The target is a transglutaminase family protein from Pseudomonadota, and the sequence used here may cover just one domain of it. The site of interest lies on a set of beta strands, where charged, polar and hydrophobic residues sit side by side.

Target sequence: MLAIRHETIYRYTAPLTYTIQQLRLTPRHDAHQHIKAWDITTGGRCHAFIDAYGNASHTLTVNGRHNEVRIVAQGLVDVAPLYCGRLPARESLSPLVFTVPTGLTEPTDAVRQFASQHLGTGARSGALMALADAIRGSVMYQSGATGVTTTATDALRLGYGVCQDHAHLFLACCHSQDIPARYVSGYIHAGDTDHAESHAWVDVWVDDVDFSGWVSIDVTHAQFTGAMHCRLAIGRDYDSAAPVRGVRHGGGTETLTVRVDVASA

The binder is a nanobody, which starts from this sequence: QLQLVETGGGLVKPGGSLRLSCVVSGFTLSDYIMAWVRQAPGKELEWVSSINSDGSRKYYEDSVKGRFTISTDNAKNTLYLQMSSLKPEDTAVYYCARLDLGGDFRFYWGQGTQVTVSS

Co-folded model of the target and the binder:
Amino acid sequence: MLAIRHETIYRYTAPLTYTIQQLRLTPRHDAHQHIKAWDITTGGRCHAFIDAYGNASHTLTVNGRHNEVRIVAQGLVDVAPLYCGRLPARESLSPLVFTVPTGLTEPTDAVRQFASQHLGTGARSGALMALADAIRGSVMYQSGATGVTTTATDALRLGYGVCQDHAHLFLACCHSQDIPARYVSGYIHAGDTDHAESHAWVDVWVDDVDFSGWVSIDVTHAQFTGAMHCRLAIGRDYDSAAPVRGVRHGGGTETLTVRVDVASA
Amino acid sequence: QLQLVETGGGLVKPGGSLRLSCVVSGFTLSDYIMAWVRQAPGKELEWVSSINSDGSRKYYEDSVKGRFTISTDNAKNTLYLQMSSLKPEDTAVYYCARLDLGGDFRFYWGQGTQVTVSS
């Protein structure tokens, strides 16, 4: 069981007139992952909805003068182990929805060449895990090296990135070979107490001898996901799966503080 | 200063009903996620039910779903567990818990109330 607290604070040097945020801060619920307790606290009005990918989402609006927006998502999630990253079989969307690249996951010639060198043919778990390891070796993890608009090709050329960049490059490689793959936002328990870990990884459609379906891979750590990964949202890239994304009017200079605490309960 | 006091336990025959109450003091009930947990003799603590801070979401363990109902009365600072269709397997000490996920990930427990389901 994972105990999670995710606090996002925006502070502004001048008052805002309004804030509108889209929140994807509700863990997914299925045979693998069960919500035991969950709470989202804000200073504004939340309207719940289900997005096109089945993510439990909210629109947050904050009206009136304000110079701070604080969002706290917290609770307990029971996450079962996965056998070789294999996810439960039932989903409402065709995997083919996740074969179409975005601007962030565009398979350029550089990406196609990288994919052909490391993935080979066929969508087998072993080949896909080898791809994850190759990405980790080619794009060294470095906080602050990239931004939210960095493309898969940009990250490959730079040779540095974060979990978002690893996920995008993996997706681009898969899409270059028409392998369905999707972006996952969530949390990871890092093993040490008091470590804060928001994270991003991928699901990929595999065709192994004894299994065809979604397999969840943590590209940054070159491993299948398991009981230490809590899933929030799926999408085509960061933009459709980001936990908090929105617009504001006014406010001057923005300072963003994010704290994520994950512990075994 | 913080207190959680469970009451309403007792002996009941299979198929019977009980309502557990937890009166809290030293904090505002509606500021926190609240839960019921239980411990049967010789067993580990089991999560039974929880309710989020504004009461809009309620969660139940599969073995009690459809039989137990969690609720709050904020005016009385009281958490409830309505239990119906009780089974011998429901025999346990039931604890009221406040989930404190800020800082140390602490849970604050009451002393518990005994529920015994027996013929």
């Amino acid at each position: 069981m994972l105990a999670i607290r995710h606090e996002t604070i925006y502070r502004y040097t001048a008052p805002l007139t309004y804030t509108i945020q889209q929140l994807r801060l509700t863990p997914r619920h299925d045979a693998h992952q069960h919500i035991k307790a969950w709470d989202i606290t804000t200073g504004g009005r939340c309207h719940a909805f289900i997005d096109a990918y089945g993510n439990a989402s909210h629109t947050l609006t904050v009206n009136g003068r304000h110079n701070e927006v604080r969002i706290v998502a917290q609770g307990l999630v029971d996450v079962a182990p996965l056998y070789c990253g294999r996810l439960p079989a039932r989903e409402s969307l065709s995997p083919l929805v996740f074969t179409v690249p975005t601007g962030l996951t565009e398979p350029t010639d550089a990406v196609r060449q990288f994919a052909s060198q490391h993935l080979g043919t066929g969508a087998r778990s072993g080949a896909l895990m080898a791809l994850a390891d190759a990405i980790r070796g080619s794009v060294m993890y470095q906080s602050g090296a990239t931004g939210v608009t960095t493309t898969a090709t940009d990250a490959l050329r730079l040779g540095y990135g974060v979990c978002q960049d690893h996920a995008h490059l993996f997706l681009a490689c898969c899409h270059s070979q028409d392998i369905p793959a999707r972006y996952v936002s969530g949390y990871i328990h890092a093993g040490d107490t008091d470590h804060a870990e928001s994270h991003a990884w991928v699901d990929v459609w595999v065709d192994d001898v004894d299994f065809s379906g979604w397999v969840s891979i943590d590209v940054t750590h070159a491993q299948f996901t398991g009981a230490m990964h809590c899933r929030l949202a799926i999408g085509r890239d960061y933009d459709s799966a980001a936990p908090v994304r929105g617009v504001r009017h006014g406010g001057g200079t923005e300072t963003l503080t994010v704290r994520v605490d994950v512990a075994s309960a | 200063q913080l207190q959680l006091v469970e009451t309403g336990g007792g002996l009941v025959k299979p198929g019977g009903s009980l309502r557990l109450s937890c009166v809290v003091s030293g904090f505002t009930l509606s500021d926190y996620i609240m839960a019921w947990v239980r411990q049967a003799p010789g067993k580990e603590l089991e999560w039974v039910s929880s309710i989020n801070s504004d009461g809009s979401r309620k969660y139940y363990e599969d073995s009690v779903k459809g039989r137990f109902t969690i609720s709050t009365d904020n005016a009385k600072n009281t958490l409830y567990l309505q239990m119906s269709s009780l089974k011998p397997e429901d025999t346990a000490v039931y604890y009221c818990a406040r989930l404190d996920l800020g800082g140390d990930f602490r849970f604050y427990w009451g002393q518990g109330t005994q529920v015994t389901v027996s013929s």

Residues are numbered sequentially along each chain, not by an antibody scheme. All the structures and binding outcomes here come from a predictive model, not from measurement. At the outset, that model cannot place the nanobody on the target with any confidence.

What does G102D, in the binder's CDR3 loop, do to the starting design? Predicted affinity decreases. The substitution trades a flexible glycine for a negatively charged aspartate, but neither version has a reliable pose, so there are no contacts to explain the drop. The starting design stays.

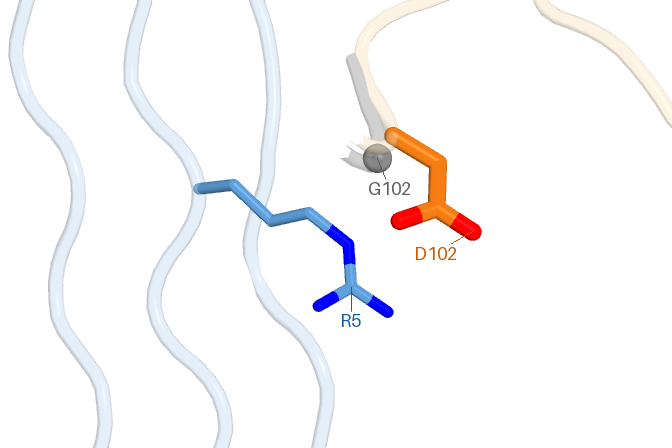
Binder substitution G102D beside target R5, with the old side chain in gray, the new one in orange and the target in blue. These views use one predicted model apiece and draw its polar contacts as dashes; the description keeps to bonds found in a majority of the models.

How does R57Q, in CDR2, fare? Predicted affinity increases sharply, and this becomes the best design so far. The nanobody now settles into a defined pose, yet Q57 makes no consistent contact with the target, so its contacts don't explain the gain. One possibility is that the long, positive arginine disfavors this way of docking, while a shorter, neutral glutamine allows it.

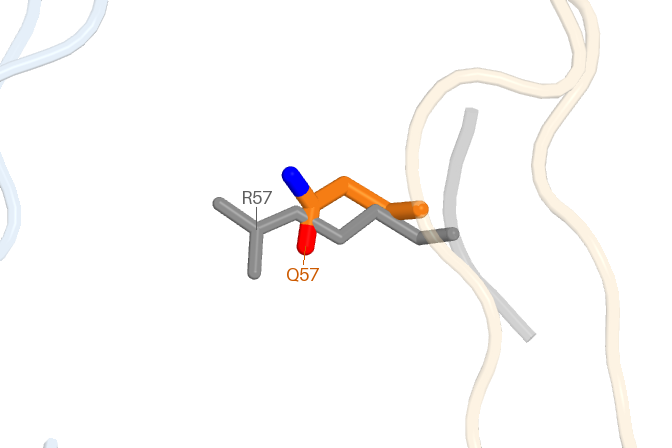
Binder substitution R57Q, with no target residue near enough to draw.

With Q57 carried forward, what happens with L101Y in CDR3? The design is less likely to bind, by the model. The binder's L101 rests against target Q74 and G75, whereas the tyrosine only grazes R5 and Q74. Other parts of the binder loosen too: I33 leaves target Q74, S53 loses a backbone hydrogen bond to target D39, and F105 leaves target D261. The larger side chain, with its polar tip, seems to sit poorly enough to shift its surroundings. Leucine stays.

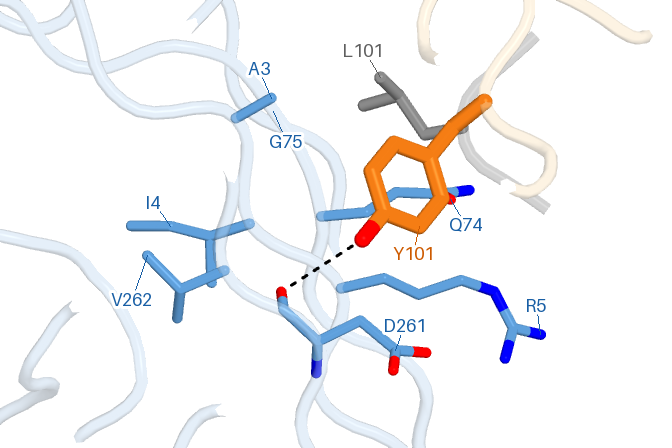
Binder substitution L101Y among target residues including R5, Q74, G75 and D261.

What about a small polar residue at the same position, L101S? This is predicted to be damaging. S101 makes a backbone hydrogen bond to target R5 but gives up the leucine's packing on Q74 and G75. Binder F105 moves from target D261 to I4 and R5, and binder I33 loses target Q74. The hydrogen bond apparently cannot make up for the missing nonpolar surface, and the substitution is dropped.

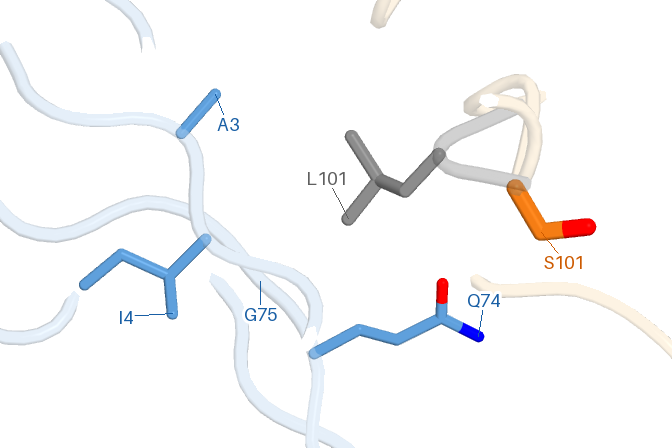
Binder substitution L101S with target A3, I4, Q74 and G75.

Over in CDR2, what is the effect of Y59V? It lowers predicted affinity. The binder's Y59 lies along a target strand, touching I35, K36, A37 and W38, and valine reaches only K36. Valine is hydrophobic, but a short, branched side chain probably cannot cover this stretch as a broad ring does. The tyrosine is kept.

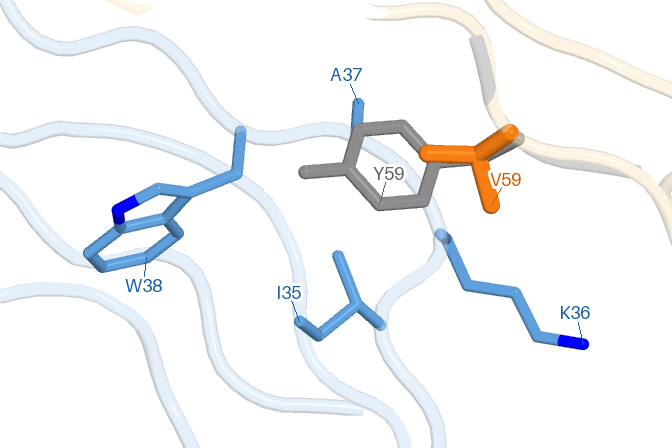
Binder substitution Y59V against target I35, K36, A37 and W38.

How does the model respond to L101F in CDR3? The substitution is predicted to be advantageous, making R57Q + L101F the best design so far. Phenylalanine keeps the leucine's contacts with target Q74 and G75 and extends to R5 and L76. Binder F105 also picks up target R5, although binder I33 and L99 lose their packing on target Q74 and L76, respectively.

The likely benefit is a wide nonpolar face that can lie against both a leucine and the carbon-rich stems of arginine and glutamine. Tyrosine differs only by a hydroxyl, which suggests that its trouble in the earlier round comes from that group and not from the ring.

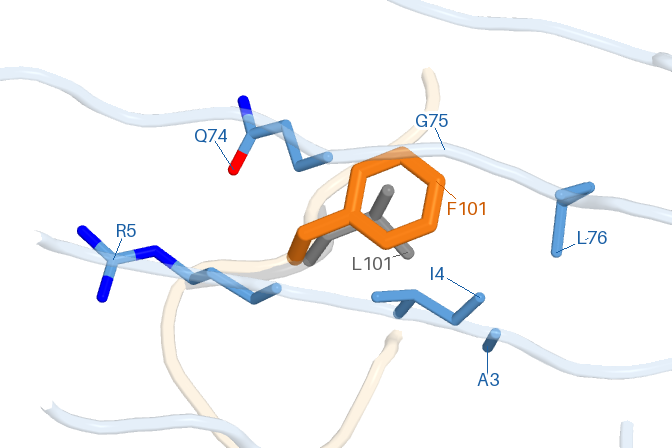
Binder substitution L101F among target residues including R5, Q74, G75 and L76.

What does G102D do now that Q57 and F101 are in place? Predicted affinity is essentially unchanged. Glycine and aspartate each just brush target R5, and no salt bridge forms despite the opposite charges of aspartate and arginine. Glycine stays. The same substitution counts against the starting design, a reminder that an outcome depends on the rest of the sequence.

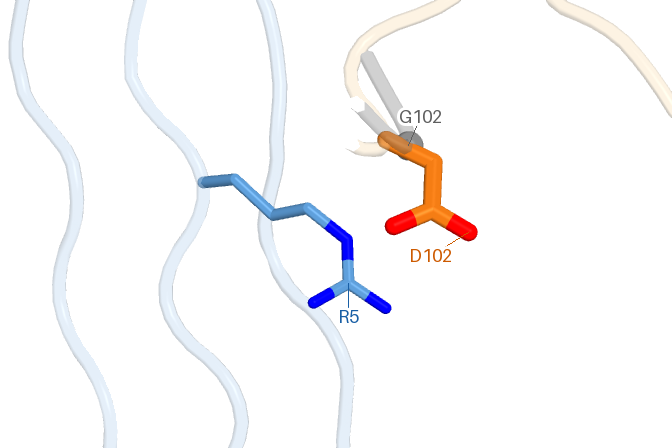
Binder substitution G102D next to target R5.

Does S53T, in CDR2, make a difference? It is predicted to be tolerated, with no clear gain. The binder's S53 already hydrogen-bonds to target D39. Threonine keeps that bond, adds one through the backbone and packs against D39, while binder I33 regains target Q74. These extra contacts don't translate into a better prediction, so serine remains.

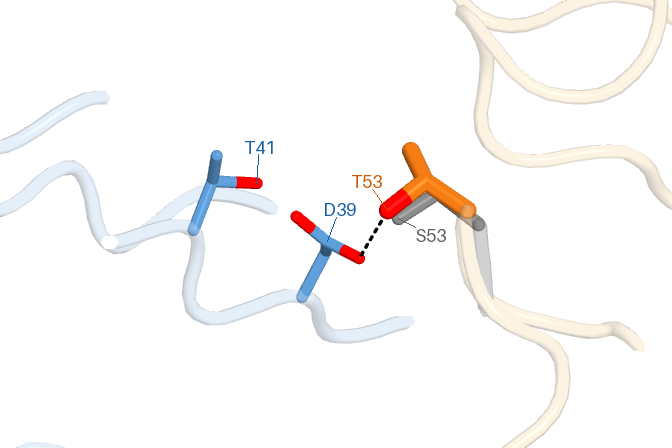
Binder substitution S53T with target D39 and T41.

And a larger side chain there, S53H? By the model, the design is about as likely to bind as before. Histidine also hydrogen-bonds to target D39 and rests against it. Serine, threonine and histidine can all donate a hydrogen bond to a carboxylate, which may be why size matters so little among them. The best design so far is unchanged.

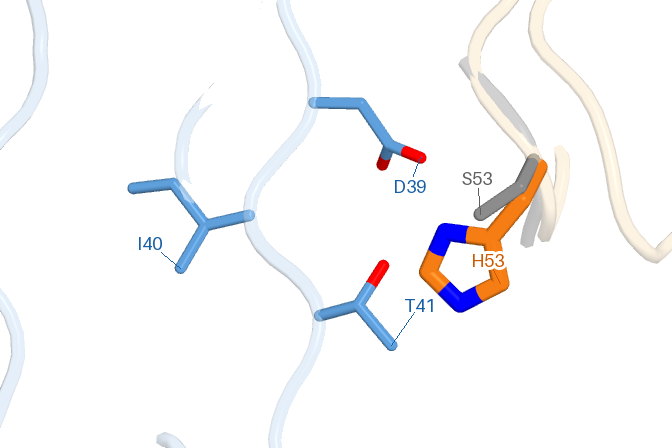
Binder substitution S53H with target D39, I40 and T41.

What comes of F101A in CDR3? Predicted affinity decreases steeply. Where the ring spans target R5, Q74, G75 and L76, alanine touches only Q74. Binder I33 returns to target Q74, but the framework residue E61 stops packing on target K36. Since alanine amounts to phenylalanine without its ring, this round points to the ring as a major support of the modelled interface. F101 is retained.

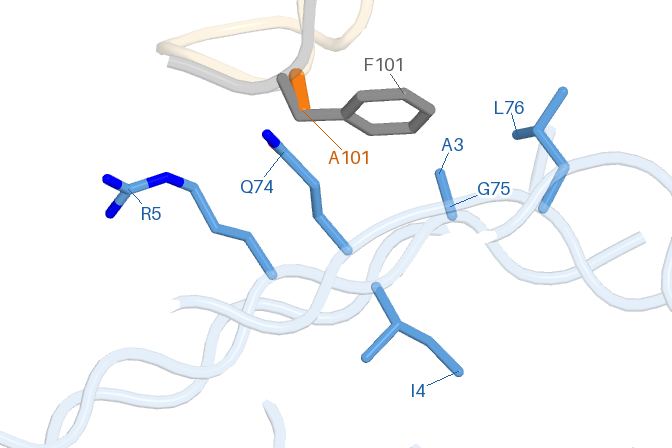
Binder substitution F101A among target residues including R5, Q74, G75 and L76.

How does S50Y, in CDR2, turn out? It is predicted to be severely damaging. The binder's S50 hydrogen-bonds to the backbone of target K36 and sits against A37. With tyrosine there, the model no longer finds a dependable pose at all. A serine that reaches the target's backbone must be very close to it, so there is probably no room for a bulky ring. Serine stays.

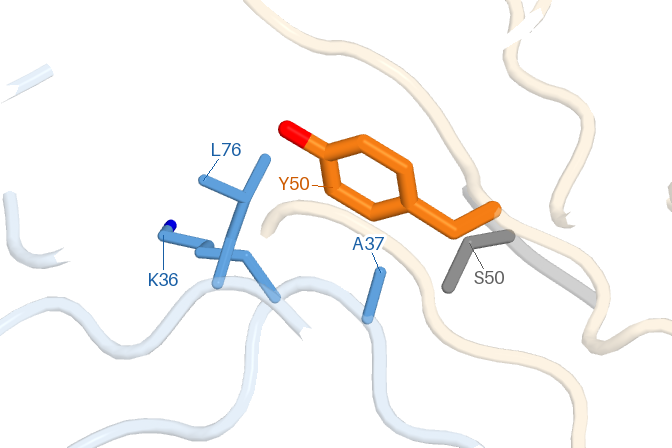
Binder substitution S50Y with target K36, A37 and L76.

What does N52D do in the same loop? Predicted affinity holds about level. The binder's N52 hydrogen-bonds to target D39 and packs against it. Aspartate keeps the packing but loses the bond and brings like charges together. Elsewhere, binder I33 gains target Q74, binder Y59 loses target K36, and binder F105 trades target R5 and D261 for L76 and A265. These shifts may offset the expected repulsion, though the contacts don't settle the matter. The substitution is not carried forward.

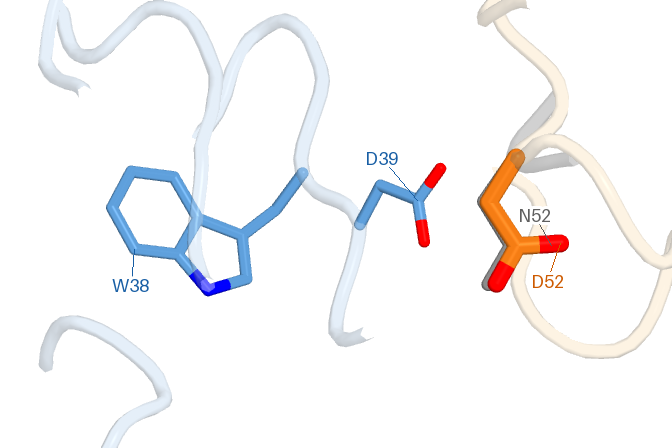
Binder substitution N52D beside target W38 and D39.

Where does F101I leave the design? It is less likely to bind, by the model. In this CDR3 position, isoleucine holds on to target Q74 and G75 but misses R5 and L76. Binder L99 and F105 move onto target L76, with F105 also reaching A265 and leaving R5 and D261, and binder E61 loses its packing on target K36. Like leucine, isoleucine seems to offer suitable chemistry without the reach of phenylalanine, which stays.

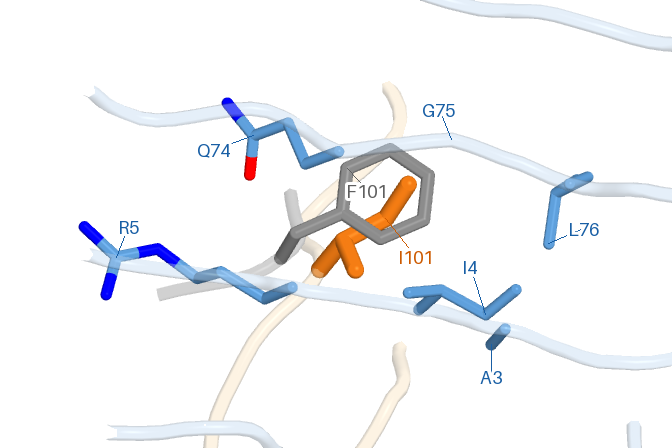
Binder substitution F101I among target residues including R5, Q74, G75 and L76.

What about Y59M in CDR2? Predicted affinity decreases. Methionine contacts target I35 and K36 but not A37 and W38, which the tyrosine also covers, and binder F105 slips off target R5. Taken with the valine result, this suggests that the strand is better matched by a flat ring than by a branched or flexible hydrophobic chain. Y59 is kept.

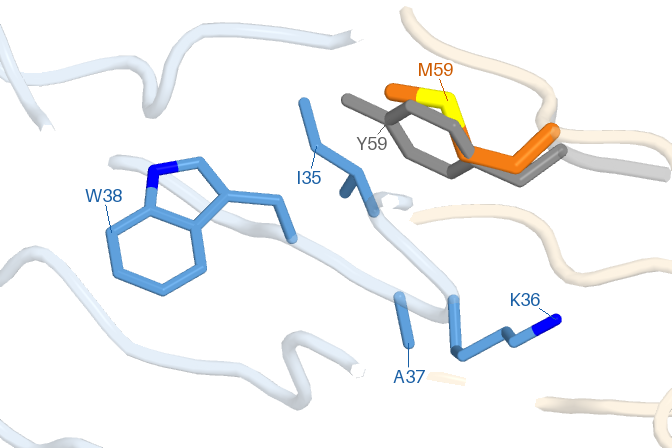
Binder substitution Y59M against target I35, K36, A37 and W38.

The best design overall is R57Q + L101F. By the model, it is far more likely to bind than the starting nanobody, and its interface is predicted with confidence.

Final sequence: QLQLVETGGGLVKPGGSLRLSCVVSGFTLSDYIMAWVRQAPGKELEWVSSINSDGSQKYYEDSVKGRFTISTDNAKNTLYLQMSSLKPEDTAVYYCARLDFGGDFRFYWGQGTQVTVSS

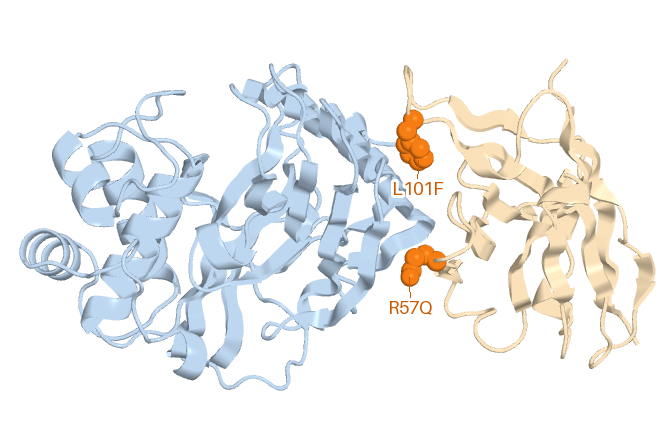
The whole final complex, with the target in pale blue, the binder in pale orange and the side chains from R57Q + L101F as orange spheres.

So what does this target want from a binder? The predictions favor aromatic side chains laid across its strands. At binder position 101, they favor phenylalanine, covering target R5, Q74, G75 and L76. At position 59, they favor tyrosine, running along target I35 to W38. The modelled interface also has binder F105 on target A3, R5, D261 and A263, binder F107 on target L76, and binder W47 on target K36 and L76. Binder E61 forms a salt bridge with target K36, and binder I33 rests on target D39. No round changes these supporting residues, so their individual importance is untested.

Among the polar positions, the predictions favor a small serine at binder position 50, bonded to the backbone of target K36. They strongly favor glutamine over arginine at 57, even without a steady contact. Binder positions 52 and 53 hydrogen-bond to target D39 and are more forgiving, accepting aspartate at 52 and threonine or histidine at 53 without clear benefit. The things to avoid, by the model, are arginine at 57, a bulky ring at 50, valine or methionine at 59, and either a smaller side chain or a hydroxyl-bearing ring in place of F101.